Substitutions in a minibinder against a bacterial HTH ArsR-type protein

The target is a bacterial HTH ArsR-type domain-containing protein.

Target sequence: MLEYIITSKAKRSLIKLLLTNPDTEFYVREISRRTGEPLNAVRRELGYLEKAGLVRSRNAGNLRYYAVVKEFPFYQELKKIIYATIGLGDFLTDKLRQSDRIELAFIYGSIARDEETAKSDVDLFVVGDIDEDELHSLVSDAQKEVRREINYSLMSKDEFIERLKKGDSFVKRVMDERKLVLKGNPDVY

Starting binder: MTIEEFRERFNKLIDKEYPKYASVLKIARDIMIELYERRGLKDIEKLVDEFRQALEKFDKALEAEQ

Backbone model:
Amino acid sequence: MLEYIITSKAKRSLIKLLLTNPDTEFYVREISRRTGEPLNAVRRELGYLEKAGLVRSRNAGNLRYYAVVKEFPFYQELKKIIYATIGLGDFLTDKLRQSDRIELAFIYGSIARDEETAKSDVDLFVVGDIDEDELHSLVSDAQKEVRREINYSLMSKDEFIERLKKGDSFVKRVMDERKLVLKGNPDVY
Amino acid sequence: MTIEEFRERFNKLIDKEYPKYASVLKIARDIMIELYERRGLKDIEKLVDEFRQALEKFDKALEAEQ
Repeated sequence: MLEYIITSKAKRSLIKLLLTNPDTEFYVREISRRTGEPLNAVRRELGYLEKAGLVRSRNAGNLRYYAVVKEFPFYQELKKIIYATIGLGDFLTDKLRQSDRIELAFIYGSIARDEETAKSDVDLFVVGDIDEDELHSLVSDAQKEVRREINYSLMSKDEFIERLKKGDSFVKRVMDERKLVLKGNPDVY
Repeated sequence: MTIEEFRERFNKLIDKEYPKYASVLKIARDIMIELYERRGLKDIEKLVDEFRQALEKFDKALEAEQ
């Protein structure tokens, strides 16, 4: 046991998996496989998270399942932090934030509204002049890591502003919905 | 607010008001600090402001009890 030391990365991977899949119960072995972390380290951390009330478990036969508790006091703040950093995989959000060609990026739809199921897609809205082939490649890699389809919309800043002025129904609806912000500030438009 | 001031205030919040949740809040703290260091404050400004406001409210409530 003392030989299995959970790192900060291991703790983040565990919380990422649980918070991005709030509708899913996981076996400990499945968590270990999905995070790449040792089984005993996963068990120890799950114990701490359960004691804190972030996760709950239940037994079904000889198996123990874990799921996140949406009623946890800081659930929404944790969800915002996770999606702002690693929730769409290890690279997508970093690349969006680092790009000088992206003005605004956020998640909307069921995930942003806390209505997601295991089958829910990620709805991603991007404003900028990033190369679409590059964005498509980044999204494709992220889809494999998060095991969800990621539907994205990409438009230039000029097109975005024009559609806002015209009252475009899609852009208006998206801008009026809840958002998990990845880059920029949607409230200044 | 500096990253060291943020760390100190967040740790105090954990220890004083939310010790039950320490294992979770320390992970959130570490993620937020990494976000500051890697991506700059501007890119996460709104999220950081929400946490900073919560911490500032808590600090003011503690000071008022003196």

All structures and binding outcomes here are computer predictions, not measurements.

The first round tried M32Y in the binder's second helix, where Met32 rested against the target's Ile81. The variant ranked far worse than the starting design, which remained the baseline. The model could not place it reliably, perhaps because a rigid aromatic ring needs more room than methionine.

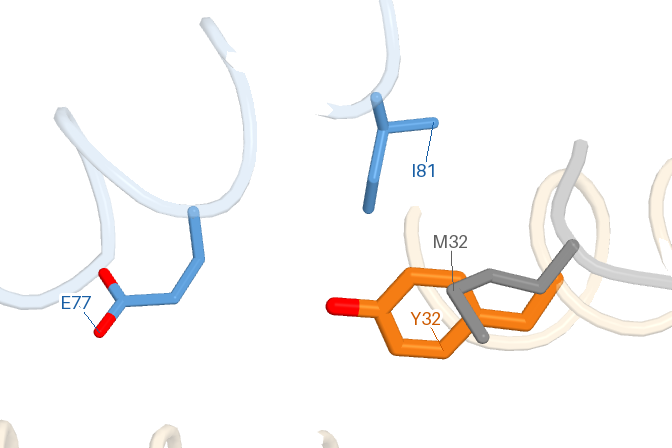
M32Y near the target's Glu77 and Ile81, with the old side chain gray, the new one orange and target residues blue. Only one of the repeated predictions is pictured each time, with dashes for its possible hydrogen bonds; only those that persist from model to model count as bonds in the text.

M32L replaced the same methionine beside the target's Ile81. Predicted binding was essentially unchanged, so Met32 stayed. Leucine kept the contact, suggesting that a medium-sized nonpolar side chain suffices here.

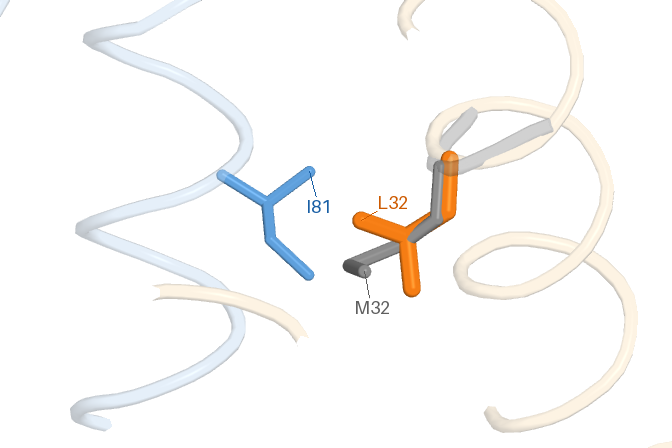
M32L beside the target's Ile81.

Y21L changed a binder loop residue that lay against the target's Phe72, Pro73 and Phe74. It was predicted to diminish binding sharply and was dropped. No dependable complex emerged. Rings stack well against phenylalanine and proline, and leucine probably cannot supply that flat surface.

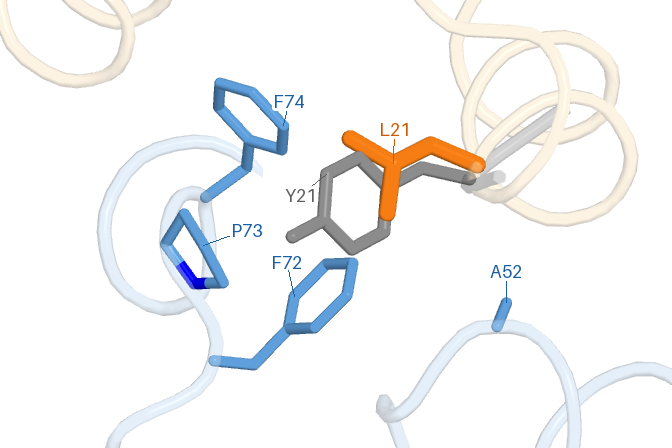
Y21L with the target's Ala52, Phe72, Pro73 and Phe74.

Next came S23P+I27V+E34A+D43L. The binder's Ser23 had hydrogen-bonded to the backbone of target Tyr48, Ile27 contacted target Lys11 and Ile15, Glu34 formed a salt bridge with target Arg12, and Asp43 grazed target Arg97. The set ranked worse and was discarded. Pro23 settled against the target's Tyr48 and Ala52, and Val27 kept isoleucine's partners, but Ala34 and Leu43 made no lasting contact. The binder's Arg39 also lost its salt bridge to target Asp94. Lost charge pairing is a plausible cause, though no single substitution can be blamed.

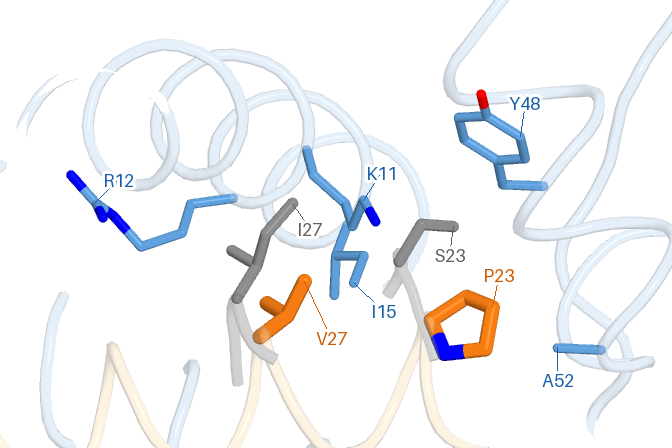
I27V and S23P with the target's Lys11, Arg12, Ile15, Tyr48 and Ala52, the old binder overlaid on the new pose.

Y21L+I27Q+D30N+F51Y altered the loop tyrosine and Ile27 again, along with Asp30, which brushed the target's Ser8, and Phe51, which met the target's Glu77 and Ile81. This was a far poorer predicted binder, and the baseline stood. Its placement was uncertain. Since Y21L alone had done similar damage, the result says little about the other substitutions.

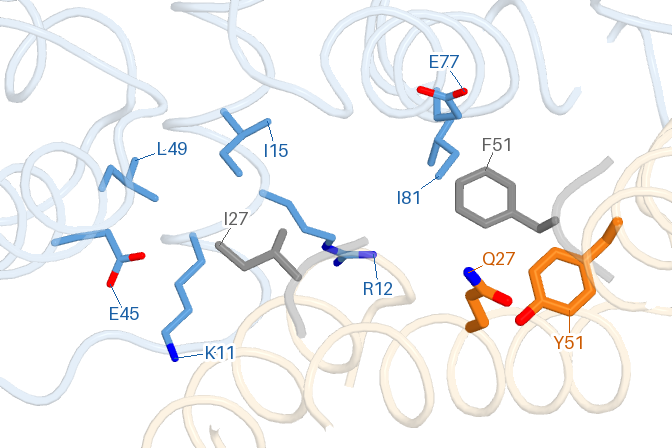
F51Y and I27Q overlaid on the earlier pose, with the target's Lys11, Arg12, Ile15, Glu45, Leu49, Glu77 and Ile81.

A28R replaced a second-helix alanine that only just reached the target's Leu78 and Ile81. The modelled interaction got much weaker, so Ala28 stayed. There was no trustworthy pose, and the likely explanation is too little space for a larger side chain, with a charge also ill suited to these nonpolar neighbours.

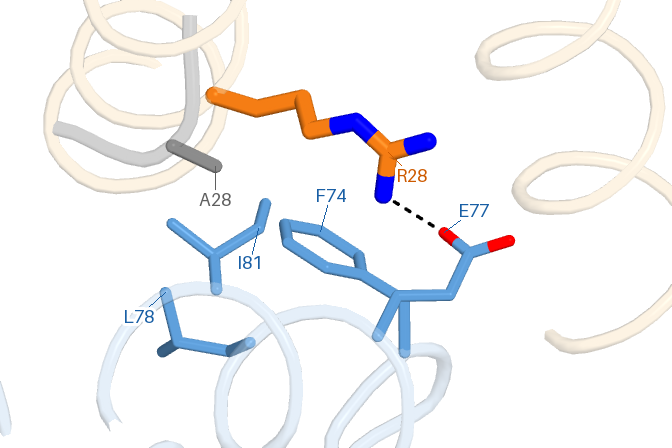
A28R among the target's Phe74, Glu77, Leu78 and Ile81.

S23P was then tried alone, changing the serine that hydrogen-bonded to the target's Tyr48 backbone. It gave a predicted gain and became the baseline. Pro23 traded that bond for packing against the target's Tyr48 and Ala52. Its nonpolar ring probably suits this patch, and proline is often comfortable near the start of a helix. The earlier loss with S23P+I27V+E34A+D43L therefore seems to have involved the accompanying substitutions.

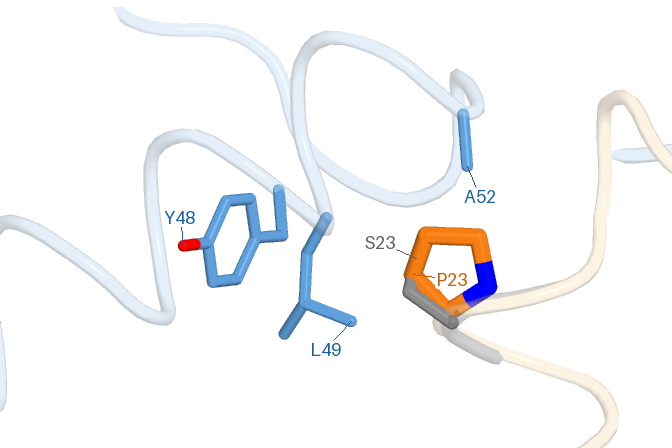
S23P with the target's Tyr48, Leu49 and Ala52.

Y21S returned to the tyrosine lying on the target's Phe72, Pro73 and Phe74. The result was a large predicted loss, again without a reliable pose, and Tyr21 was kept. With both leucine and serine falling short, neither nonpolar bulk nor a hydroxyl seemed able to replace the ring.

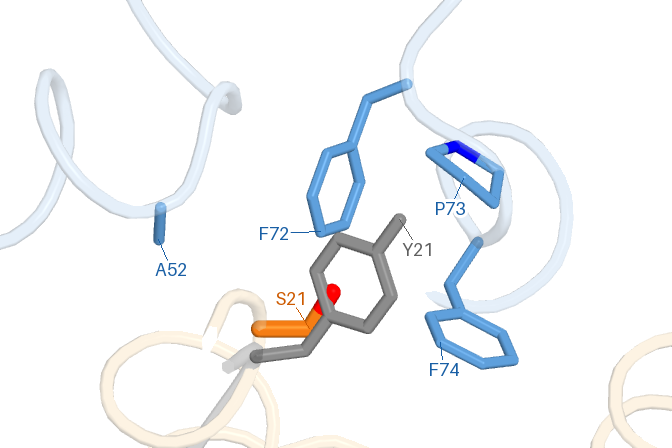
Y21S with the target's Ala52, Phe72, Pro73 and Phe74.

I31F enlarged a second-helix residue in contact with the target's Arg12, Ile81 and Thr85. It ranked about level with the baseline and was not adopted. Phe31 additionally reached the target's Lys16 and Ile82, but the binder's Glu50 lost its salt bridge to target Lys80, and its Phe51 left target Phe74 and Leu78. These changes may have cancelled out.

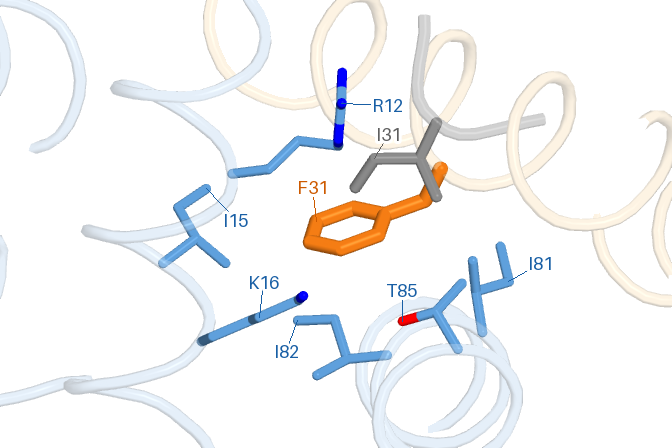
I31F with the target's Arg12, Ile15, Lys16, Ile81, Ile82 and Thr85.

P23G+A28I+E34N+A54G changed the proline on target Tyr48 and Ala52, the alanine near target Leu78 and Ile81, the glutamate paired with target Arg12, and Ala54, which touched target Phe74. The combination ranked far worse and was set aside. The model found no convincing arrangement. Glycines can loosen helices, and Ile28 may have been crowded as proposed for arginine, but these effects cannot be separated.

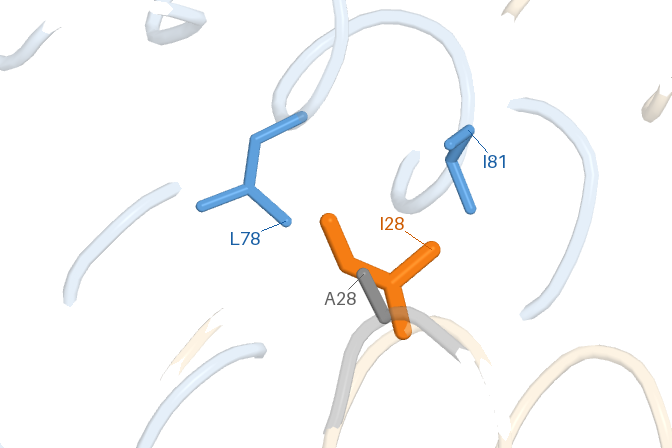
A28I beside the target's Leu78 and Ile81.

F58H replaced a third-helix phenylalanine resting on the target's Pro73. It was predicted to boost binding and was carried forward. His58 kept that contact, while the binder's Ile27 gained target Arg12 and its Leu35 gained target Ile81 and Ala84. The binder's Arg39 also moved away from the like-charged target Arg97. A smaller, more polar ring may have let the helices settle better, although the local contact does not explain the gain.

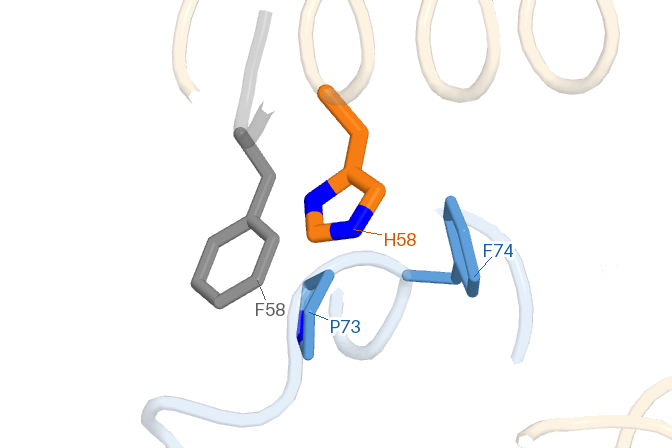
F58H with the target's Pro73 and Phe74.

I27V+I31F+D43A+F51L followed. In the baseline, Ile27 touched the target's Lys11, Arg12 and Ile15; Ile31 its Arg12, Ile81 and Ile82; and Phe51 its Phe74, Glu77, Leu78 and Ile81. Asp43 had no stable partner. The modelled interaction got stronger, and the whole set entered the baseline. Val27 kept the same neighbours, Phe31 added target Lys16 and Thr85, Leu51 retained only target Phe74, and Ala43 stayed out of contact. The binder's Arg38 gained a hydrogen bond to the target's Thr85 backbone. Because I31F alone had been neutral, the smaller side chains may have helped accommodate its ring, but the credit belongs to the combination.

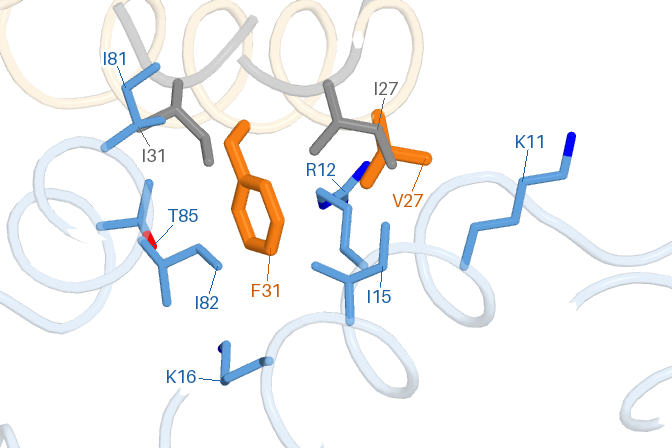
I31F and I27V with the target's Lys11, Arg12, Ile15, Lys16, Ile81, Ile82 and Thr85.

M32L was retried on this baseline, where Met32 still touched the target's Ile81. The ranking hardly moved, and methionine was retained. Leu32 preserved the contact, while target Phe74 gained the binder's Val24 and Leu25 and lost its His58, apparently an even exchange.

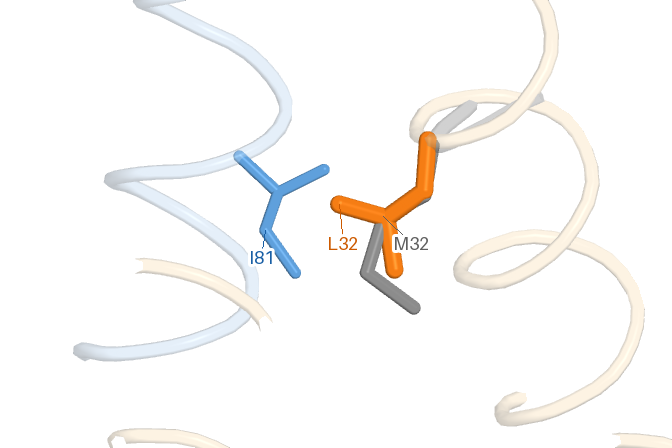
M32L next to the target's Ile81.

In K20S+E34L+L35E+R38E, the outgoing Lys20 skimmed target Lys51 and Ala52, Glu34 paired with target Arg12, Leu35 rested on target Ala84, and Arg38 bonded to the target's Thr85 backbone. The variant was a poorer predicted binder and was not kept. Leu34 still touched target Arg12 but could not form a salt bridge. Ser20 made only glancing contact with target Ala52, Glu35 with target Ala84 and Thr85, and Glu38 with target Arg147. Losing charge pairing, nonpolar packing and a hydrogen bond together probably explains the drop.

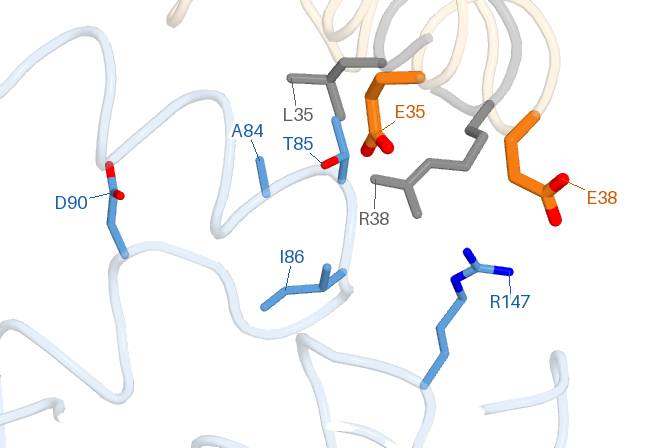
R38E and L35E with the target's Ala84, Thr85, Ile86, Asp90 and Arg147.

K12R changed a lysine in the binder's first helix that had no persistent target contact. Predicted binding held steady, and the baseline stood. The new arginine also stayed off the target, and a salt bridge appearing between binder Arg39 and target Asp90 brought no evident benefit.

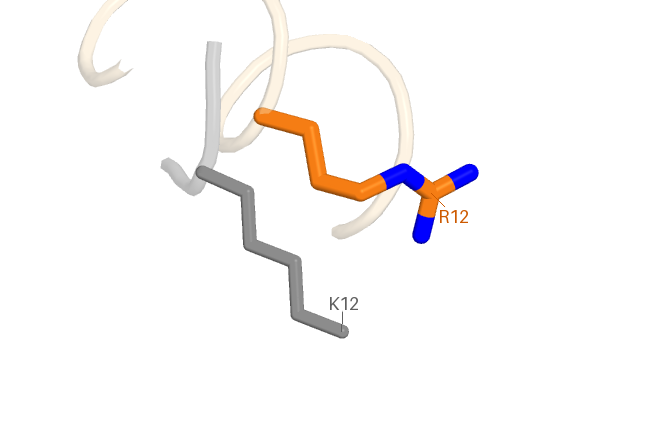
K12R, with no target residue near enough to draw.

E65R reversed a charge near the end of the binder's third helix, where Glu65 had no regular target partner. It made no real difference to the ranking and was left out. Arg65 likewise found no partner, which probably explains the indifference, although binder Arg39 picked up target Phe91.

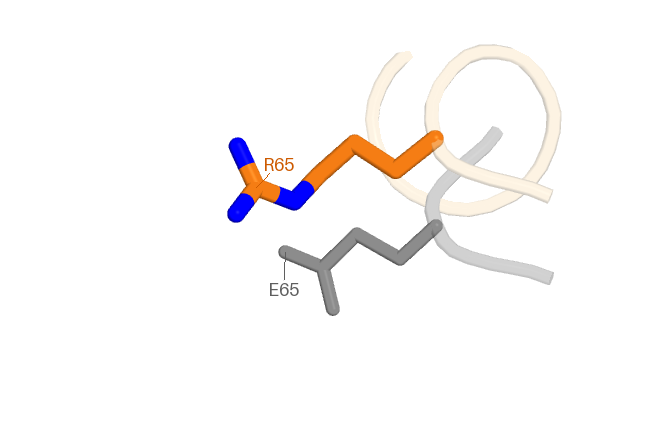
E65R, with no target residue within drawing range.

M32L+L35I+R38K+V48F changed Met32 on target Ile81, Leu35 on target Ala84, Arg38 at the target's Thr85 backbone, and Val48, which did not engage the target. The modelled interaction was about as strong as before, so the baseline was retained. Leu32 kept target Ile81, Ile35 touched target Ala84 and Thr85, Lys38 formed a salt bridge with target Glu116, and Phe48 remained out of contact. Conserving the chemistry at the contacting positions probably made the set tolerable.

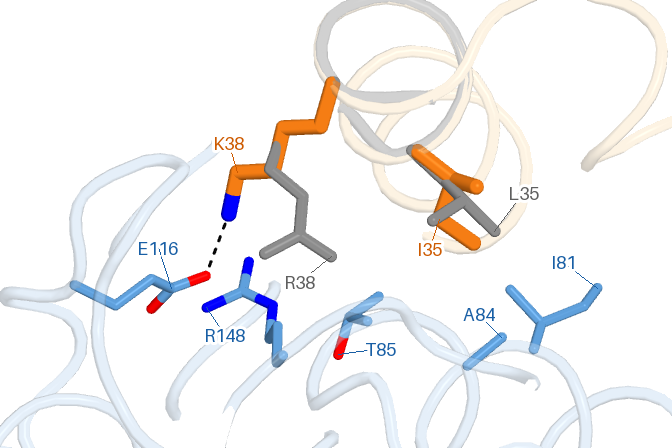
L35I and R38K with the target's Ile81, Ala84, Thr85, Glu116 and Arg148, the old binder overlaid on the new pose.

The best design overall carried S23P+I27V+I31F+D43A+F51L+F58H. It ranked far better than the start and had a confidently predicted interface.

Final binder: MTIEEFRERFNKLIDKEYPKYAPVLKVARDFMIELYERRGLKAIEKLVDELRQALEKHDKALEAEQ

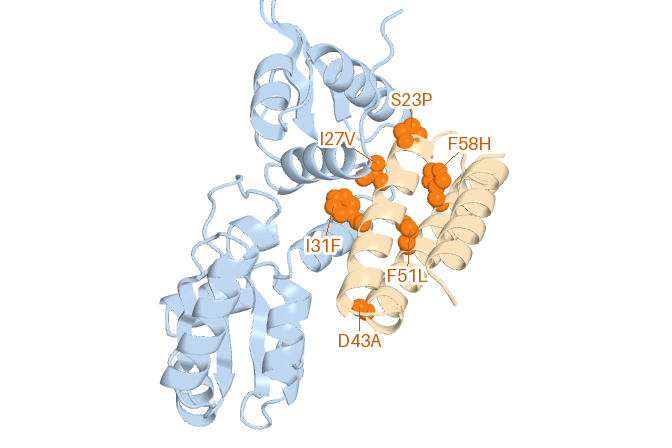
The final complex, with the target pale blue, the binder pale orange and side chains that differ from the start as orange spheres.

The predictions favor a largely nonpolar binder face with polar contacts around it. Binder position 21 appears to need an aromatic ring against the target's Phe72 and Phe74, position 23 prefers proline against target Tyr48 and Ala52, and position 58 does better with histidine than phenylalanine beside target Pro73. Phe31, reaching the target's Ile81, Ile82 and Thr85, was favored as part of a set with Val27, Ala43 and Leu51. Medium-sized nonpolar side chains suit binder positions 32 and 35, facing target Ile81 and Ala84.

The favored design also keeps Glu34 paired with target Arg12, Glu50 with target Lys80, and Arg38 bonded to the target's Thr85 backbone, though none was tested alone. The predictions argue against removing the Tyr21 ring, enlarging Ala28 or placing tyrosine at binder position 32, and more tentatively against glycines in the contacting helices, acids at 35 and 38, or losing the charge at 34.